# Minibinder mutants against a SnoaL-like polyketide cyclase

The target is a SnoaL-like polyketide cyclase from Actinomycetes.

Target sequence: MNSFVRQILRLWDEPIVDWAAAETAFHAVYADPVVVNDVKLAVPDLVSRALALQETYEGRTTDIIESFESDGRIALAVRMRGRHVGALATPLGPVAPTGRMVEIRVVDLLTVSGGRVTAITTLSDELSLLRQLDAVALI

Starting binder: PKRYDGPNFSVTAFLPGEKPDSDDPRVQLKIETAPGFDADNLSAEQFIEFEAGMRQVLRDALARLQ

Backbone model:
Amino acid sequence: MNSFVRQILRLWDEPIVDWAAAETAFHAVYADPVVVNDVKLAVPDLVSRALALQETYEGRTTDIIESFESDGRIALAVRMRGRHVGALATPLGPVAPTGRMVEIRVVDLLTVSGGRVTAITTLSDELSLLRQLDAVALI
Amino acid sequence: PKRYDGPNFSVTAFLPGEKPDSDDPRVQLKIETAPGFDADNLSAEQFIEFEAGMRQVLRDALARLQ
């Protein structure tokens, strides 16, 4: 089990009640800028994303499916569950709250240097999510 | 309709009104797989390709709605 991975998950799962404290905590884990899916983001951008998750999903929990690391890279697969209660950004545009319980798998590949995450490749179950929300139909 | 067409699968997105025999208000997705592609048993590389292709089709569909 990787304690750095647990620190990352705790950072994203804990309620954000003080923006400045959240920025400090994220700066301890992430480089600024950090490259996310080939786009440079600042730590405040990550804090905004974490806050959006908390506002979008009620009762959100995150469970590790699998993690391992080698040579400054961490592969992390998680299962996130929650009730869809806030506006949600999707590739089809925003989806209004549905009240539905959803389950989303997320796969991250992290690059770590100097004790901080410098790059993230992240993919999630976007089609599965849209289907769970009844936002698309398969034919 | 917008389409992703890759070596292992293709996805077609039909916007509302683009299928003449349907009044479904949702985007409708038709997914076609090559022989031997098992969507229930994807390698990591296949999963990345599938999710990237799906994302592209959905974004292209959204661009047409705007």
């Amino acid at each position: 089990m990787n304690s750095f991975v647990r620190q990352i998950l705790r950072l994203w799962d804990e309620p954000i009640v003080d923006w400045a404290a959240a920025e400090t905590a994220f700066h301890a884990v992430y480089a600024d800028p950090v490259v996310v899916n080939d786009v440079k983001l600042a730590v405040p951008d990550l804090v905004s994303r974490a806050l959006a998750l908390q506002e979008t999903y009620e009762g959100r929990t995150t469970d590790i499916i699998e993690s391992f690391e080698s040579d400054g890279r961490i592969a992390l697969a998680v299962r996130m569950r929650g009730r869809h209660v806030g506006a949600l950004a999707t590739p089809l545009g925003p989806v209004a709250p549905t009240g539905r319980m959803v389950e989303i798998r997320v796969v991250d590949l992290l690059t770590v240097s100097g004790g901080r995450v410098t790059a993230i490749t992240t993919l999630s179950d976007e089609l599965s999510l849209l289907r769970q929300l009844d936002a698309v139909a398969l034919i | 309709p917008k389409r992703y067409d890759g070596p292992n699968f293709s996805v077609t997105a039909f916007l509302p009104g683009e299928k003449p025999d349907s009044d479904d208000p949702r985007v409708q997705l038709k997914i076609e797989t090559a022989p031997g592609f098992d969507a229930d048993n994807l390698s990591a590389e296949q999963f990345i390709e599938f999710e990237a292709g799906m994302r592209q089709v959905l974004r292209d569909a959204l661009a047409r709605l705007q």

All structures and binding outcomes here are computed predictions, and none comes from an experiment.

## E51Y/R55V

Problem: How should E51Y/R55V, in the binder's helix, rank against the starting design?

Solution: Below it in predicted binding. Two charged side chains become neutral, but neither design settles reliably on the target, so contacts cannot explain the drop.

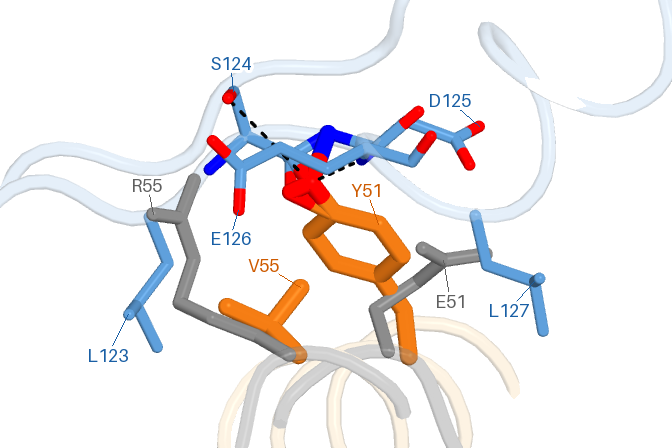
E51Y/R55V near target residues L123 to L127, with the old binder laid onto the new pose; old side chains are gray, new ones orange and target residues blue. Here and below, any dashes link polar atoms that lie close in one sampled model; some don't hold up in repeat predictions, and the text doesn't count them.

## I48F

Problem: Would the helix mutation I48F hurt the binder's grip?

Solution: No, predicted binding holds steady. With either a branched or an aromatic side chain here, the binder's placement is uncertain. The start remains the best design so far.

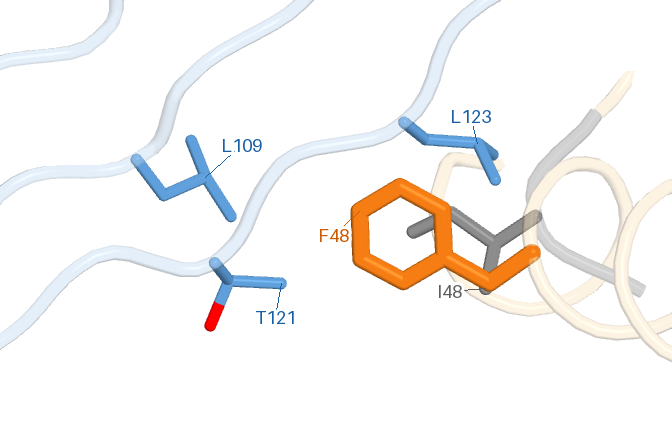
I48F with target L109, T121 and L123.

## M54W

Problem: Would M54W, further along the helix, strengthen the binder's hold?

Solution: No, modelled binding stays roughly where it was. Trading flexible methionine for bulky tryptophan still gives no dependable binding mode, and the mutation is dropped.

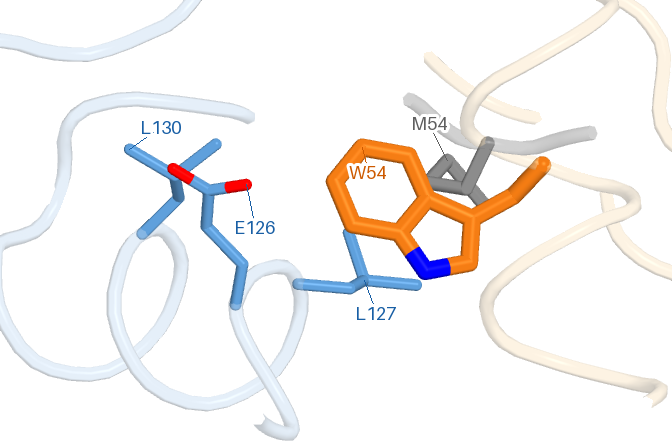
M54W with target E126, L127 and L130.

## A44L/L62G

Problem: How does A44L/L62G, toward opposite ends of the helix, affect binding?

Solution: The predicted effect is strongly positive, and both mutations carry forward. The binder now takes a defined position, with its L44 against target V107 and its G62 grazing target P91 and L92. Added hydrophobic contact at 44 may help, as may reduced bulk at 62, but neither is tested alone.

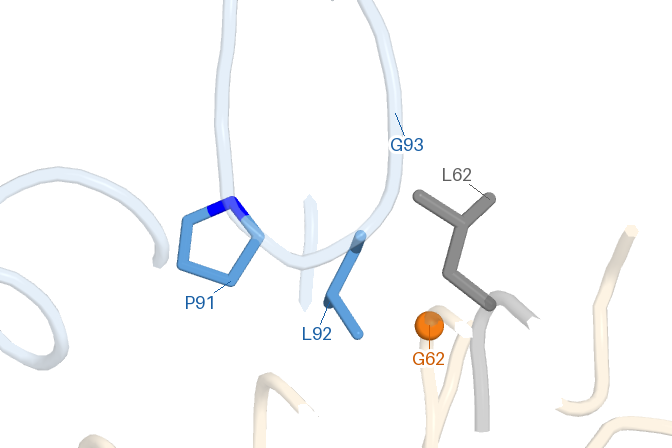
L62G with target P91, L92 and G93.

## L42W/G62D

Problem: Is L42W/G62D expected to increase affinity?

Solution: No, a decrease is expected. Binder loop residue 42 makes no lasting contact in either form, while D62 brings a charge against hydrophobic target L92. Among other shifts, binder V27 leaves L92 and binder E51 loses its hydrogen bond to the backbone of target E126. The poorly matched charge is a plausible cause, though tryptophan may contribute.

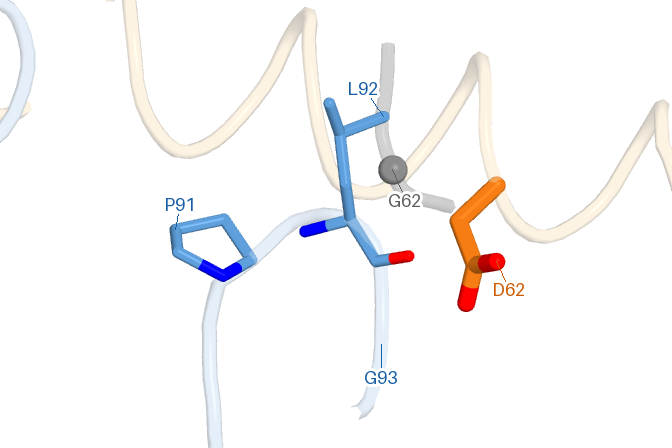
G62D with target P91, L92 and G93.

## V27F

Problem: True or false: V27F, in a binder loop, would boost affinity.

Solution: False; predicted affinity falls sharply. The valine rests against target L92 and forms a backbone hydrogen bond with target A137. With phenylalanine the binder no longer docks reliably, suggesting that the ring is too large for this spot.

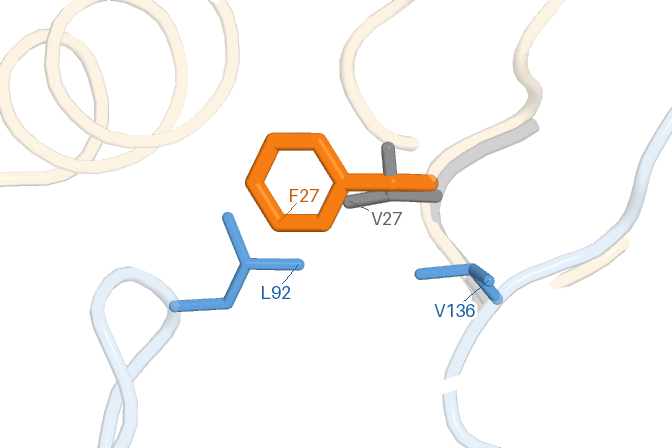
V27F with target L92 and V136.

## R55A

Problem: How should the helix mutant R55A rank against the best design so far?

Solution: Level with it in computed binding, and it is not kept. The arginine only brushes target T122, L123, S124 and E126, and alanine still skims E126. At this stage the long side chain seems to add little.

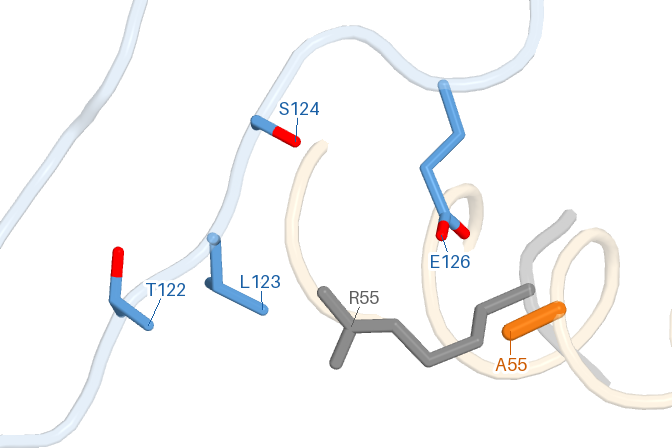
R55A with target T122, L123, S124 and E126.

## K19M/E51D

Problem: Would K19M/E51D loosen the binder's grip?

Solution: No, binding is predicted to hold steady, and neither mutation is retained. Binder loop residue 19 lies against target I139 either way. Binder E51 sits near the like-charged target D125 and hydrogen-bonds to the backbone of target E126. Aspartate trades these for contact with target L123, but keeps the negative charge.

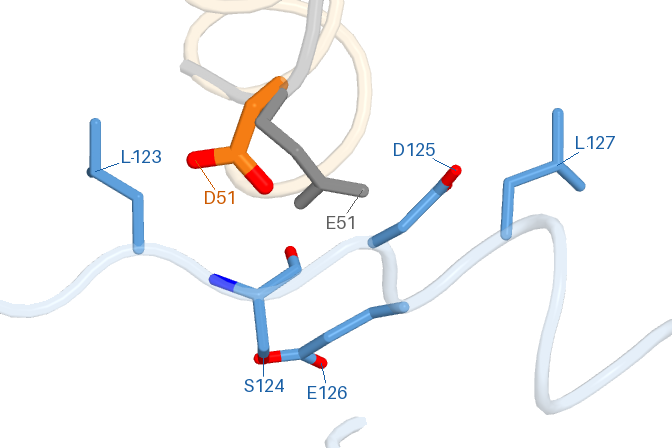
E51D with target residues L123 to L127.

## L42V

Problem: Would the loop mutation L42V strengthen binding?

Solution: No, predicted binding is about the same, so leucine stays. Neither side chain touches the target consistently. Changes elsewhere may cancel out: for example, binder F47 gains contact with target L123 while binder F50 loses target L127.

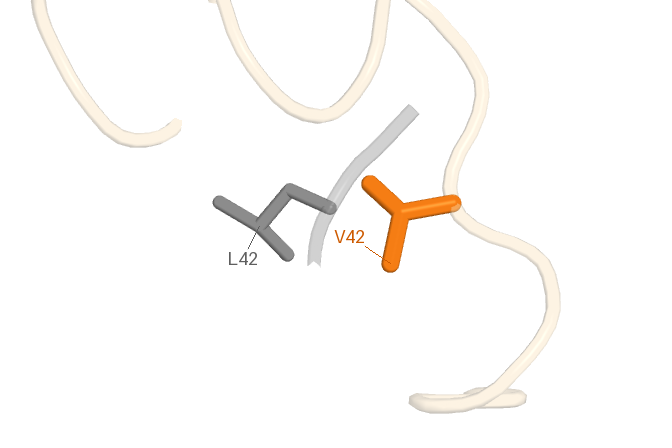
L42V, with the old binder laid onto the new pose and no target residue near enough to draw.

## E51A

Problem: What would E51A, in the helix, do to the binder's grip?

Solution: It is predicted to tighten it greatly, and E51A joins the best design so far. Alanine gives up the hydrogen bond to target E126 but nestles against target L123 and removes the negative charge beside target D125. Binder F47 and I48 gain contacts with target R105 and V107, respectively, although binder R26 stops packing against target D134. Since aspartate also reaches L123 without a gain, relief of charge repulsion is the likely reason.

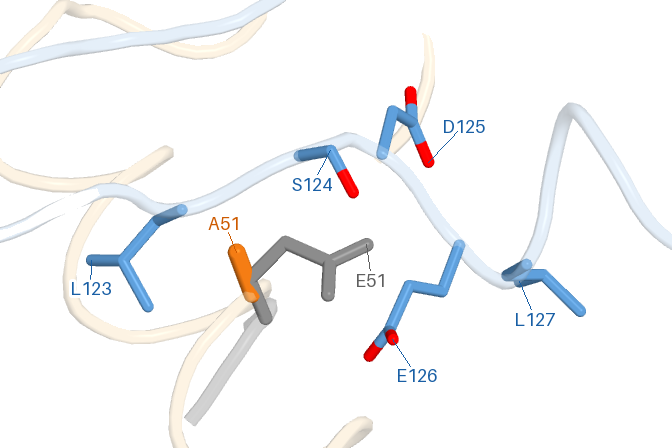
E51A with target residues L123 to L127.

## R55Y

Problem: Is the helix mutation R55Y expected to raise affinity?

Solution: No, affinity is expected to fall. With A51 in place, binder R55 forms a salt bridge with target E126 and a hydrogen bond to the backbone of target T122. Tyrosine leans on target P91 and E126 but makes neither polar interaction, and binder L65 loses target L92. Arginine may matter more now than when R55A was tried.

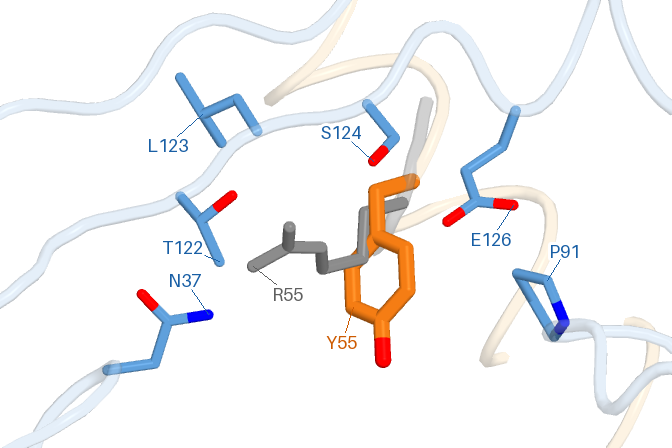
R55Y with target N37, P91, T122, L123, S124 and E126.

## M54L

Problem: True or false: M54L, in the helix, would boost affinity.

Solution: False; computed affinity drops steeply. Leucine keeps methionine's contact with target L127 and adds target E126, while binder I31 also reaches L127. These contacts do not explain the loss.

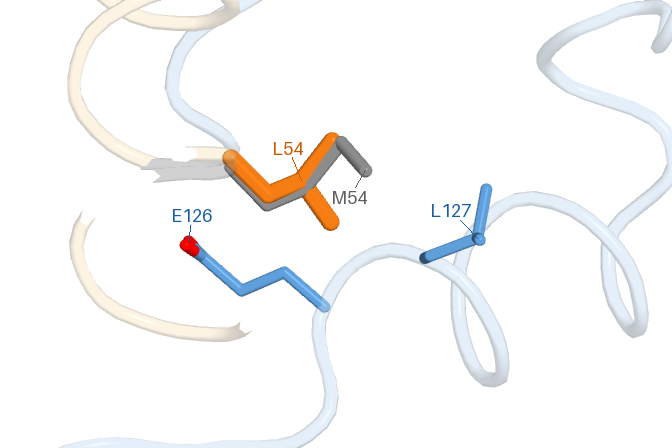
M54L with target E126 and L127.

## D24L

Problem: Where should the loop mutant D24L rank against the best design so far?

Solution: Below it in predicted binding. Both side chains only graze target A137. Binder L65 loses its contact with target L92, but nothing local accounts for the decline.

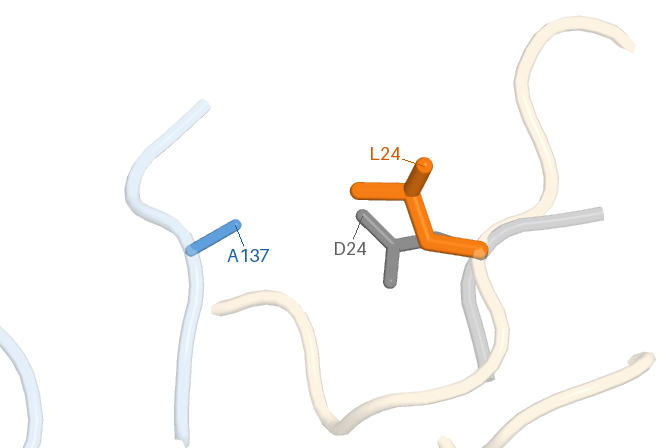
D24L with target A137.

## K30R/A51T

Problem: Would K30R/A51T hurt the binder's hold?

Solution: Yes, modelled binding weakens. Binder strand residue 30 meets target I139 in both forms. Threonine at 51 makes only glancing contact with target L123, S124 and D125, where alanine sits against L123, and binder I48 loses target V107. The larger, polar side chain may fit poorly, though the two mutations are not separated.

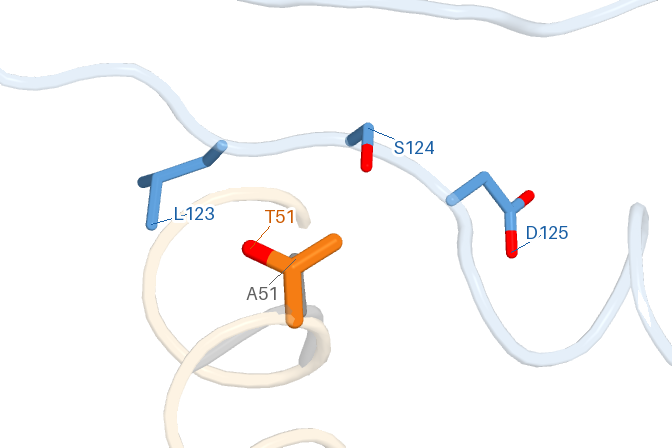
A51T with target L123, S124 and D125.

## V27Y/L58V

Problem: Would V27Y/L58V strengthen the binder's grip?

Solution: No, the predicted grip is far weaker, and the binder's placement becomes uncertain. Beforehand, binder V27 engages target L92 and A137, while L58 in the binder's helix lies against target P91, L92 and L130. Given V27F, the ring at 27 could be enough to cause this, so the cost of shortening L58 is unknown.

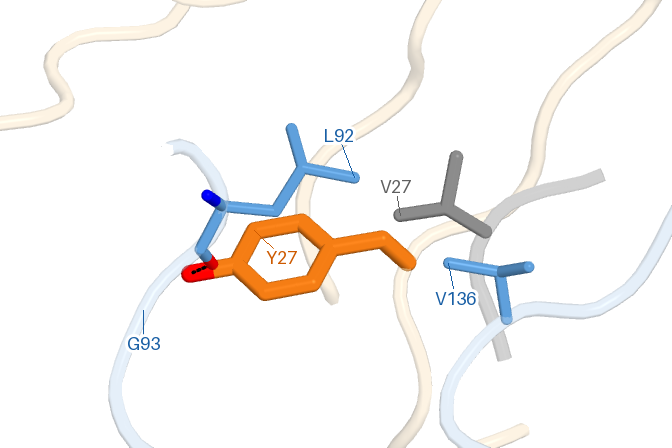
V27Y with target L92, G93 and V136.

## G6F

Problem: How is G6F, in the binder's first strand, expected to affect affinity?

Solution: Positively, by prediction, and it is kept. Residue 6 has no stable target contact before or after. Elsewhere, binder V27 gains target V136 and binder R59 forms a salt bridge with target E126, while binder K30 leaves target I139. The effect appears indirect, perhaps through a shift in the binder's own fold.

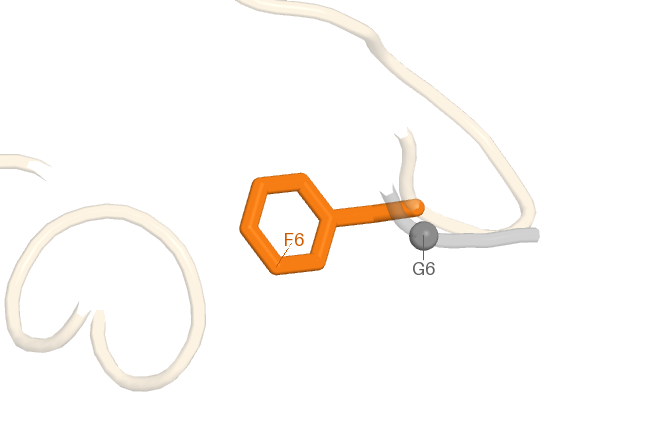
G6F, with no target residue near enough to draw.

## What this target wants from a binder

The best design overall carries G6F/A44L/E51A/L62G. It is predicted to bind far better than the start, with a confidently modelled interface.

Final binder: PKRYDFPNFSVTAFLPGEKPDSDDPRVQLKIETAPGFDADNLSLEQFIEFAAGMRQVLRDAGARLQ

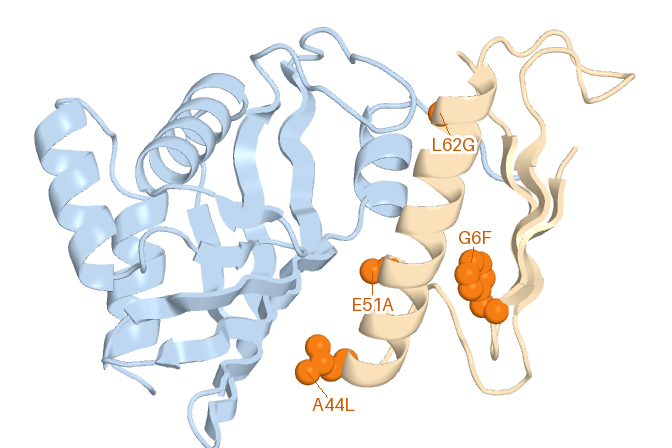
The whole final complex, with the target pale blue, the binder pale orange and the side chains that differ from the start as orange spheres.

The predictions favor a binder helix with a largely hydrophobic face. Its F47 and I48 cover target V107, A52 meets target L123, F50 and M54 meet target L127, and L58 and L65 meet target L92. Positive side chains suit the nearby acids, with binder R59 pairing with target E126 and binder R26 with target D134.

A second patch holds the target's tail. Binder V27 and L29 form backbone hydrogen bonds with target A137, and L29 forms another with target I139, around which binder F14, K19 and Q28 gather.

The predictions also favor a small, uncharged alanine at binder position 51, valine at 27, methionine at 54, phenylalanine at 6, and L44 together with G62, although not all of these show direct contacts in the final complex. They disfavor an acid beside target D125, aromatic rings at binder position 27, tyrosine at 55, leucine at 24 or 54 and, less certainly, threonine at 51 or aspartate at 62.